# A minibinder against a bacterial RidA family protein

Target, a bacterial RidA family protein: MPASPFPHIYNTDQAPKAIGPYSQAAAAGDLLFISGQLPIDPQTGEFASGGIEERSRQCLNNVTAIAQAAETDLSRAVKVNIYLTDMGNFERVNRVYAEYFAGEPPARLAIQVAGLPKNADIEIEAVISL

Starting binder, 78 residues: GDDDDDADVEIDVVKSGGYTLIRVHPAGEPRPQVVPLRNKNEPASFVVRDAKDRKRRAKVRTSSSPAVIEAAVREALR

Backbone model:
């Protein structure tokens, strides 16, 4: 029996549209894989104004909006990856992050990268249980 | 319904950086749910889970006061 179901694809207008060869999220089994979220406001198409705090919130809000399209949320997150262009921002990002992940938080990676799409200073991706 | 089931959900509504964060924490759950709403006057519809892990849908205008938002979430969980 070689047949496998196609992964279920999720979309929402409450997060930035996919602008390339990727989906906002895809599910396999009981896991939802959410594409990395740039700090783009889906209604304006612009980066959230202000500092790294505002952009961190926008990334997390975009992840949450996509999770909501699959009727799940950040409380069911398994792994969260944070990509920064400047680790000097980590403490500020971490304070915002703590607003979204109280209790027993998910596994996490936080690293500095050489660059992010559209010259963003932060990107956040998540794997969430359905 | 049974008052004990619904009375064991903690709801906290906090304004944060142009958003309103709704924290919904049924008793015994290791993590609260967090739902961000934009601070704009628009309708919002979102899923929360009750103490038995059942999906419930809450609806509210995002400009509502914290008390109105909490009441809407409690109504969805009943």
């Amino acid at each position: 029996m070689p047949a496998s179901p196609f992964p279920h694809i999720y979309n929402t207008d409450q997060a930035p549209k996919a602008i390339g060869p990727y989906s906002q999220a895809a599910a396999a089994g009981d896991l939802l894989f959410i594409s990395g979220q740039l700090p783009i406001d889906p209604q304006t198409g612009e980066f959230a104004s202000g500092g790294i705090e505002e952009r961190s919130r926008q990334c997390l809000n975009n992840v949450t909006a996509i999770a909501q399209a699959a009727e799940t949320d950040l409380s069911r997150a398994v792994k969260v990856n944070i990509y920064l262009t400047d680790m000097g921002n980590f403490e500020r990002v971490n304070r915002v992050y703590a607003e979204y992940f109280a209790g027993e938080p998910p596994a996490r990676l936080a690293i500095q990268v050489a660059g992010l799409p559209k010259n963003a200073d932060i990107e956040i991706e998540a794997v969430i249980s359905l | 319904g049974d008052d004990d089931d619904d009375a064991d959900v903690e709801i906290d509504v906090v304004k944060s950086g142009g958003y309103t964060l709704i924290r919904v924490h049924p008793a015994g759950e290791p993590r609260p749910q967090v739902v961000p709403l934009r601070n704009k006057n628009e309708p919002a519809s979102f899923v929360v889970r009750d103490a038995k892990d059942r999906k419930r849908r809450a609806k509210v205008r995002t400009s509502s006061s914290p008390a109105v938002i909490e009441a809407a979430v409690r109504e969805a969980l009943r």

The site covered a helical face of the target, including Q58, N61, T64, Q68, E99 and Y100, and the loops around Q43, E71 to A77, and A102 to P106. The binder met it with strands and their connecting loops. All structures and binding effects were computed with a model, not measured.

## The helical face and neighboring loops

Trial 1 changed the binder at L21Y, V47L and K55V, and was predicted to strengthen binding. Binder L21 had rested against target Y100, whereas the tyrosine lay against target N61 and hydrogen-bonded to it, a polar pairing unavailable to leucine. Binder L47 kept the backbone hydrogen bond to target Q68 and the packing against E71. Binder V55 hardly reached target E71, which lost its salt bridges to binder K55 and R57. All three changes were carried forward, though their separate effects were unresolved.

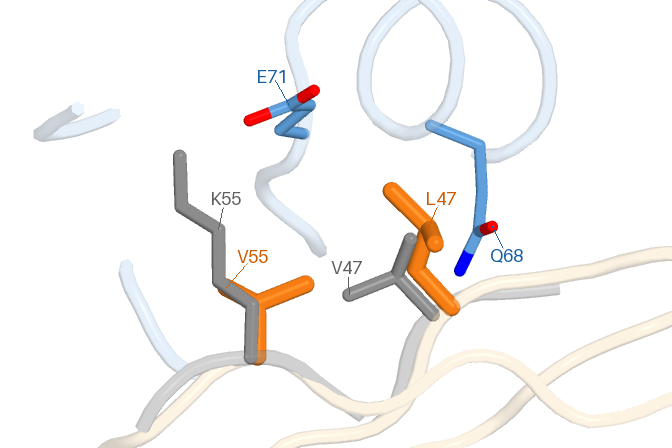
V47L and K55V near target Q68 and E71, with old side chains in gray, new ones in orange and target residues in blue. Each close-up shows one of several predicted models, with close polar atoms joined by dashes; some don't hold up in repeat predictions, and the text doesn't count them.

Trial 2 added P32T and R38Q and ranked better, so both were kept. Binder P32 had packed against target A102; threonine, which has the backbone NH that proline lacks, made a main-chain hydrogen bond there. Binder Q38 traded the arginine's salt bridge with target D41 for hydrogen bonds to D41 and Q43, while binder K40 gained a hydrogen bond to target Q14 and packing against Q43. Either change could have supplied the gain.

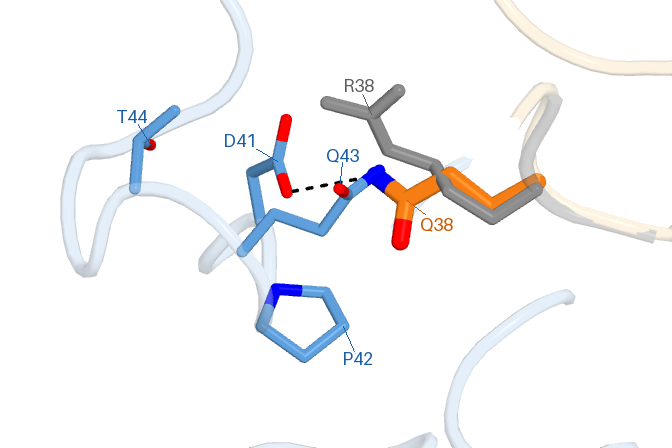
R38Q beside target D41, P42 and Q43.

Trial 3, P36V, was predicted to weaken binding and was dropped. Like the proline, binder V36 sat against target N61 and T64, and it added a backbone hydrogen bond to Q68. Further along, however, binder Q38 lost its bond to target D41, and binder K40 lost Q14 and Q43. Proline's rigidity may have helped position this stretch.

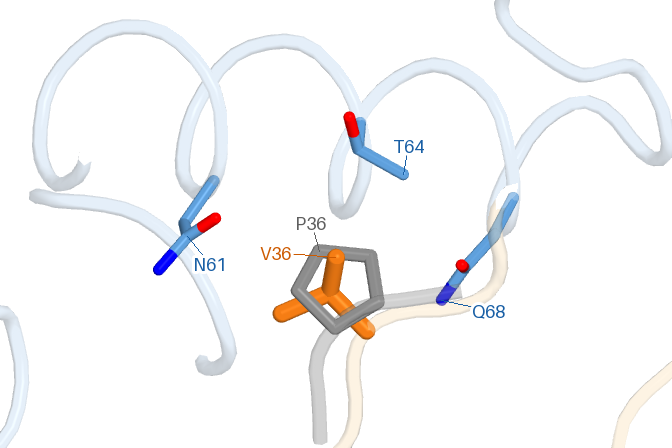
P36V beside target N61, T64 and Q68.

Trial 4 paired R31I with D53I and ranked far worse than the best design so far. Binder R31 had hydrogen-bonded to the backbone of target S75, A77 and E104, and binder D53 had formed a salt bridge with target R76. Isoleucine's side chain can do neither. The variant had no reliable pose, and the loss could not be assigned to either change.

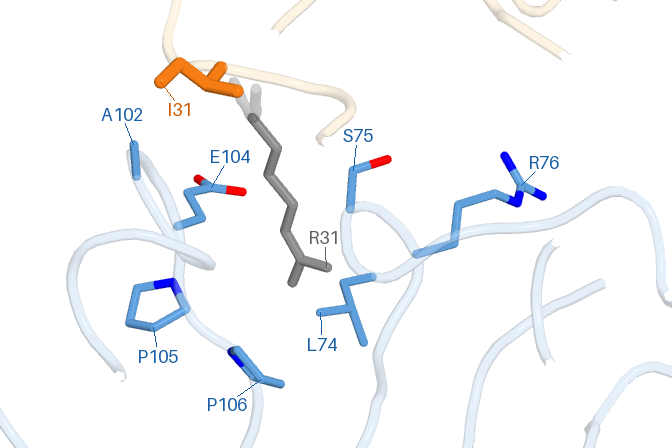
R31I near target S75, R76 and E104, with the variant laid onto the earlier design's pose.

## Around target Q58, N61 and S75

With Y19N in trial 5, the binder was predicted to bind much more weakly. Binder Y19 had hydrogen-bonded to target Q58 and lain against N61; the shorter asparagine bonded to target Y100 instead. Binder Y21 left target N61 for R57 and E99, and binder Q38 lost its bond to target D41. The interface appeared to have shifted, and the new hydrogen bonds did not compensate.

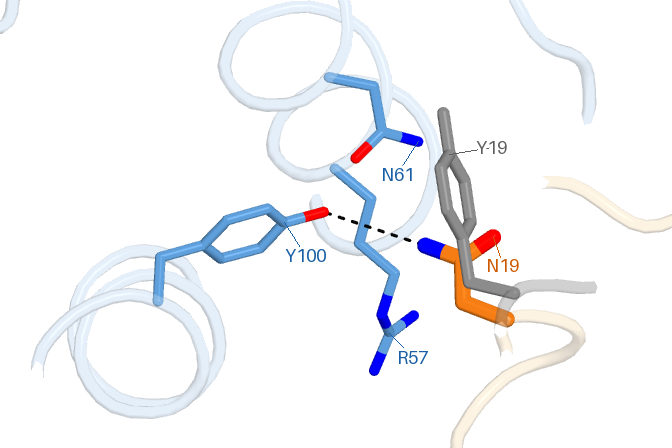
Y19N near target R57, N61 and Y100, with the old binder laid onto the new pose.

Trial 6 made the change Y19F, which also ranked far worse. Binder F19 still rested on target N61, but the hydrogen bond to Q58 was gone, as was the packing of binder K40 against target Q43. Since only a hydroxyl had been removed, the ring alone seemed insufficient at this polar patch.

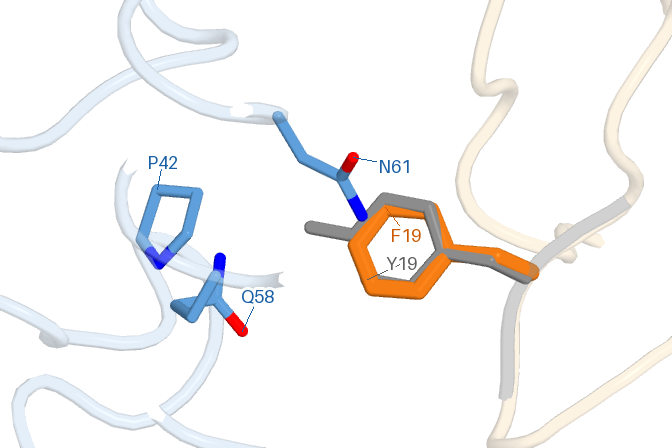
Y19F beside target P42, Q58 and N61.

Trial 7 combined R31K, T32S and V35E and was predicted to destabilize the complex greatly. Lysine kept the charge of binder R31 but not the guanidinium group that could bridge the target's loop backbones. Binder T32 had bonded to target A102 through its main chain, and binder V35 had only grazed target Q68. With no dependable pose, the cause remained open.

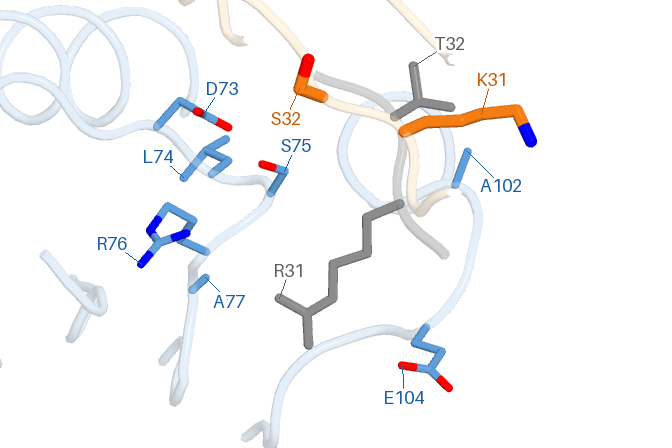
R31K and T32S near target S75, A77, A102 and E104, with the variant laid onto the earlier design's pose.

In trial 8, Y21V was predicted to weaken binding sharply. Binder Y21 had hydrogen-bonded to target N61, whereas valine held no steady contact with the target. Binder K40 also came off target Q43. Valine probably lacked both the reach and the polar tip for this position.

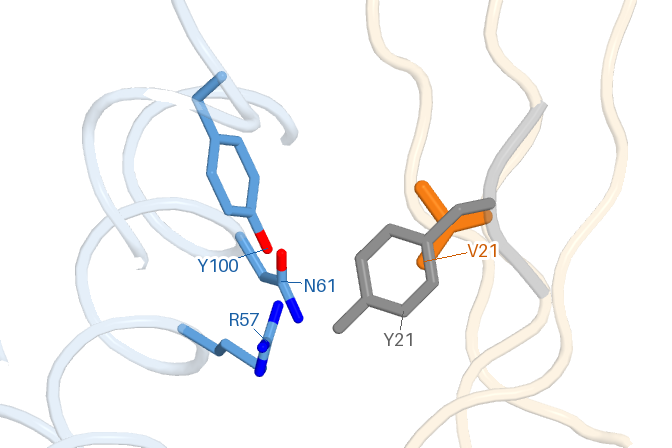
Y21V near target R57, N61 and Y100.

Trial 9 brought together Y19H, R31L and K40Q and ranked far worse. Binder H19 kept neither of the tyrosine's contacts with target Q58 and N61. Binder L31 only brushed target S75, A102 and G103, and binder Q40 scarcely reached target Q14. Binder R23 and P30 also lost their bonds to the backbone of target E99 and E104. The damage was too widespread to trace to one change.

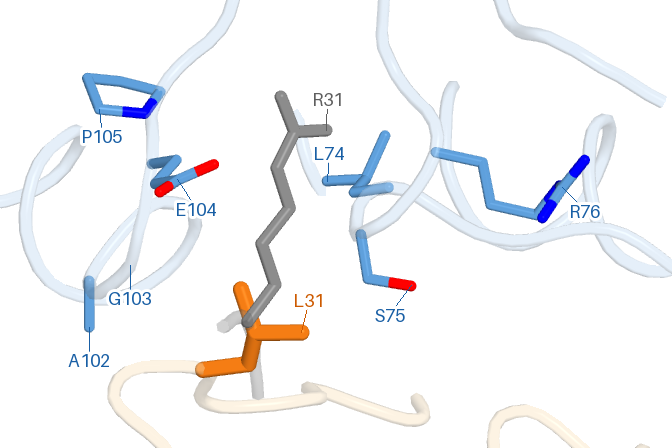
R31L near target S75, A102, G103 and E104.

Y21F, R23G and R31Y, in trial 10, gave a design predicted to bind far more weakly. These changes removed the binder side chains that had hydrogen-bonded to target N61, to the E99 backbone, and to the backbone around S75 and E104, respectively. No trustworthy pose emerged, so the effect of removing the hydroxyl from binder Y21 could not be separated.

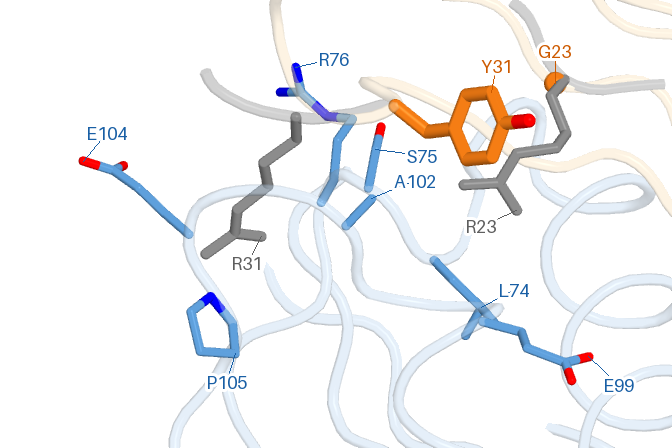
R31Y and R23G near target S75, E99 and E104, with the variant laid onto the earlier design's pose.

Trial 11 tested Y19F, R23V and K40Y, and the design ranked much worse. Binder F19 again lay on target N61 without bonding to Q58, and binder V23 lost the arginine's hold on the target E99 backbone. Binder Y40 packed against target Q43, and binder N41 took over the bond to target Q14, but binder Q38 lost its bond to target D41. Y19F had been costly alone and might explain much of this result.

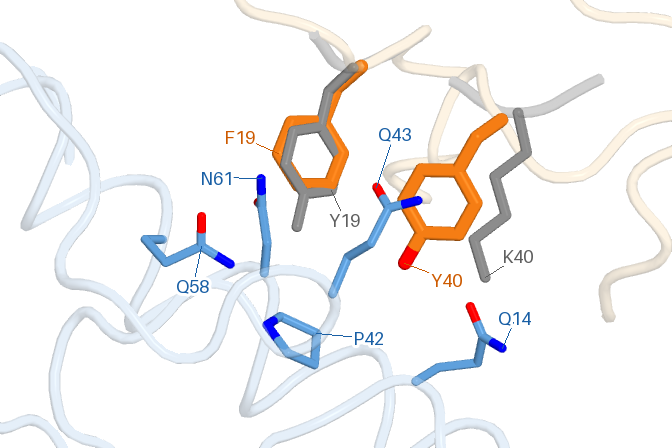
Y19F and K40Y near target Q14, Q43, Q58 and N61.

Trial 12, R31S, left predicted binding about the same and was not adopted. Binder S31 still packed against target S75 and hydrogen-bonded to the E104 backbone, though the bonds to S75 and A77 were gone. Binder R49 gained a salt bridge with target D73, which may have offset that loss. Arginine was therefore not essential here, a caution against blaming its loss alone for the earlier combined results.

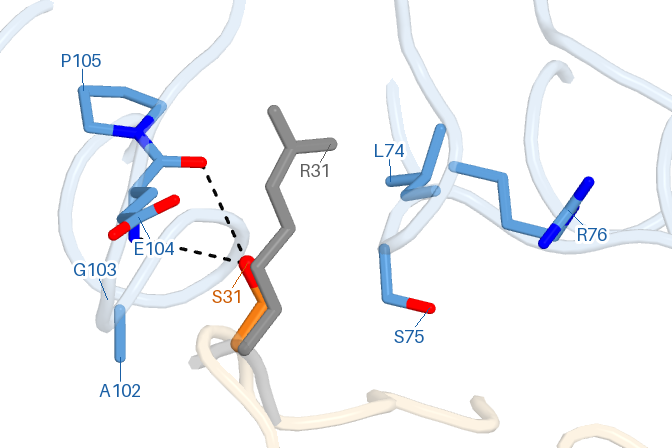
R31S beside target S75, A102 and E104.

Trial 13 restored the starting leucine with Y21L and was predicted to destabilize the complex severely. Binder L21 packed against target E99 and Y100 but could not hydrogen-bond to N61. Binder P36 gained contact with target Y100, while binder Q38 lost its packing on target Q43 and binder K40 its bond to Q14. Nonpolar packing seemed a poor substitute for the tyrosine, suggesting that L21Y had contributed to the gain in trial 1.

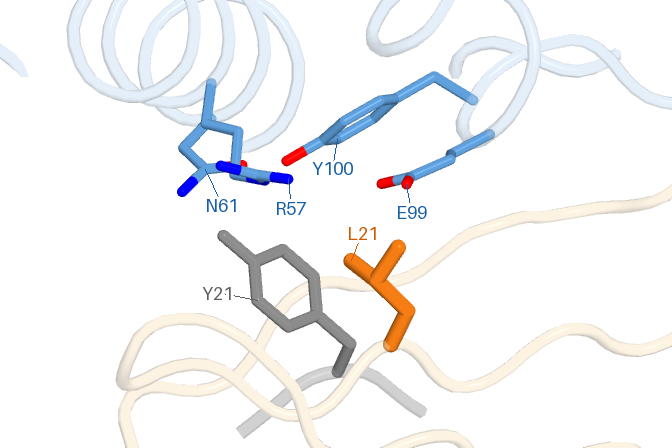
Y21L near target N61, E99 and Y100.

## Target E71, T64 and the periphery

Trial 14 restored the starting valine with L47V, was predicted to bind more tightly, and became the best design so far. Binder V47 bonded to target Q68 through its backbone and packed against E71, as leucine had. The visible difference was the return of the salt bridge between binder R57 and target E71. The smaller valine, which also suits strands, may have made room for that pair.

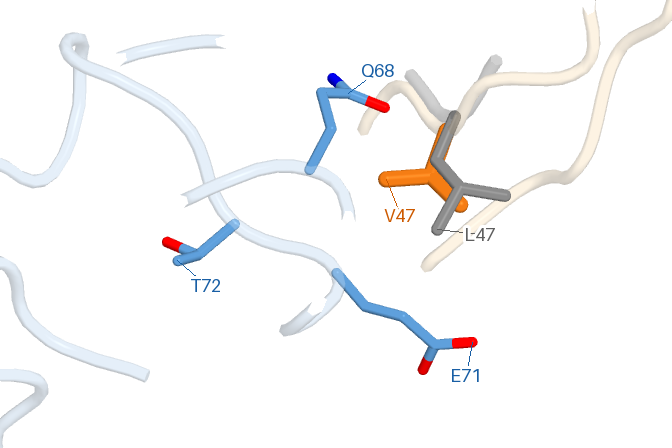
L47V beside target Q68, E71 and T72.

Trial 15 applied H25Q, T32P and P36V to that design and ranked worse. Binder position 25 had no steady target contact before or after. Binder T32 by then only skimmed target S75 and A102, while proline packed against A102, and binder V36 stayed on target N61 and T64. Binder Y21 gained packing against target N61 and Y100, but binder V34 lost Y100. These contacts did not clearly explain the decline.

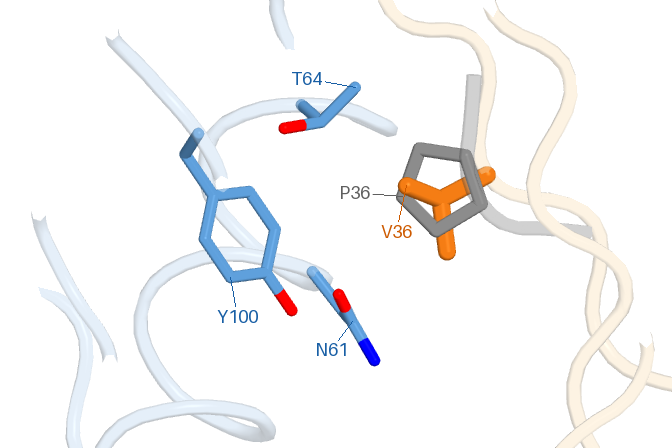
P36V near target N61, T64 and Y100.

P36V alone, in trial 16, was predicted to weaken binding. Packing against target N61 and T64 persisted, and binder Y21 gained packing on N61. As in trial 3, though, binder Q38 and K40 lost their hydrogen bonds to target D41 and Q14, again suggesting that proline mattered for chain shape.

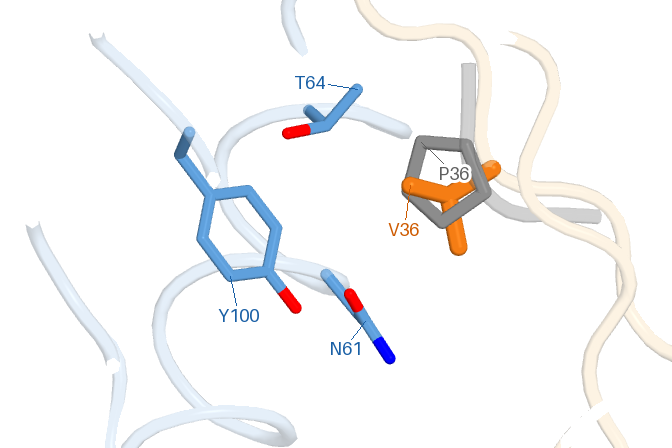
P36V beside target N61, T64 and Y100.

Trial 17 coupled D12T with P36V and likewise ranked worse. Neither residue at binder position 12 engaged the target steadily, and the contacts gained and lost matched trial 16. P36V was the likely cause, with no sign of rescue by D12T.

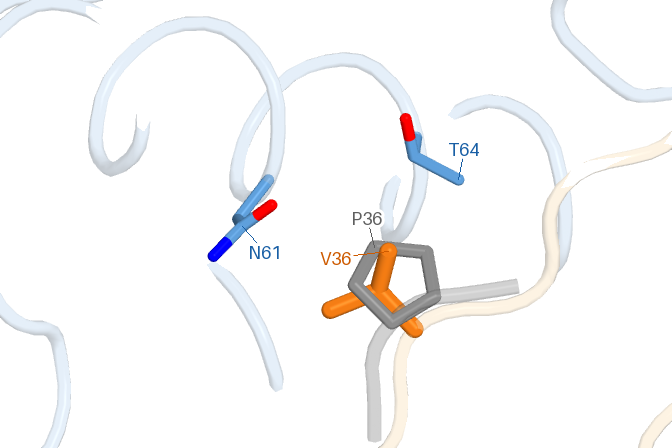
P36V beside target N61 and T64.

Trial 18, E10R, made no appreciable difference to predicted binding and was not kept. Neither residue at binder position 10 made lasting target contact, which probably explained why the charge reversal was tolerated.

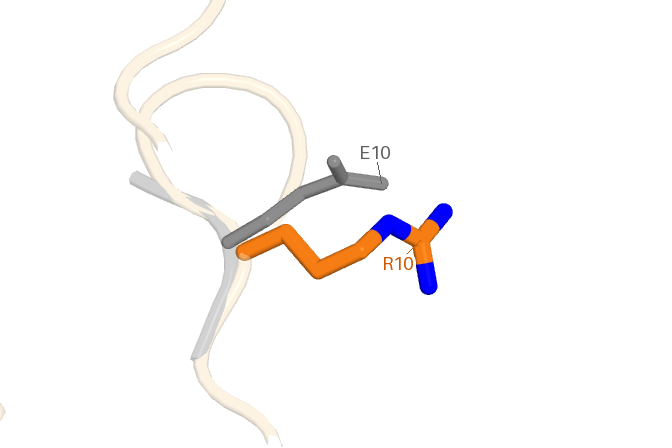
E10R, with no target residue close enough to be drawn.

## What the target favored

The best design overall came from trial 14 and carried L21Y, P32T, R38Q and K55V. It ranked far better than the start, with a confidently predicted interface.

Final binder: GDDDDDADVEIDVVKSGGYTYIRVHPAGEPRTQVVPLQNKNEPASFVVRDAKDRVRRAKVRTSSSPAVIEAAVREALR

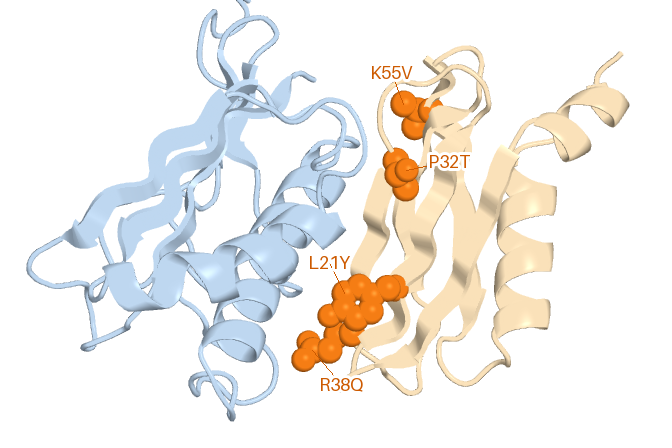
The whole final complex, with the target in pale blue, the binder in pale orange and side chains that differ from the start as orange spheres.

The predictions most clearly favored tyrosines at binder positions 19 and 21, long enough to hydrogen-bond to target Q58 and N61. They preferred proline to valine at binder 36, against target N61 and T64, and valine to leucine at binder 47, where it accompanied the salt bridge from binder R57 to target E71. At binder 31, arginine and serine both served, each bonding to the target E104 backbone.

The favored design also paired binder Q38 and K40 with target D41, Q43 and Q14, binder R23 with the target E99 backbone, and binder D53 with target R76. Binder P30, Q33 and V34 packed against target E104, D73 and Y100, respectively. None of these positions was tested alone.

The predictions argued against removing the hydroxyl of binder Y19, shortening either tyrosine, or replacing several polar contacts at once. Changes away from the interface brought no evident benefit.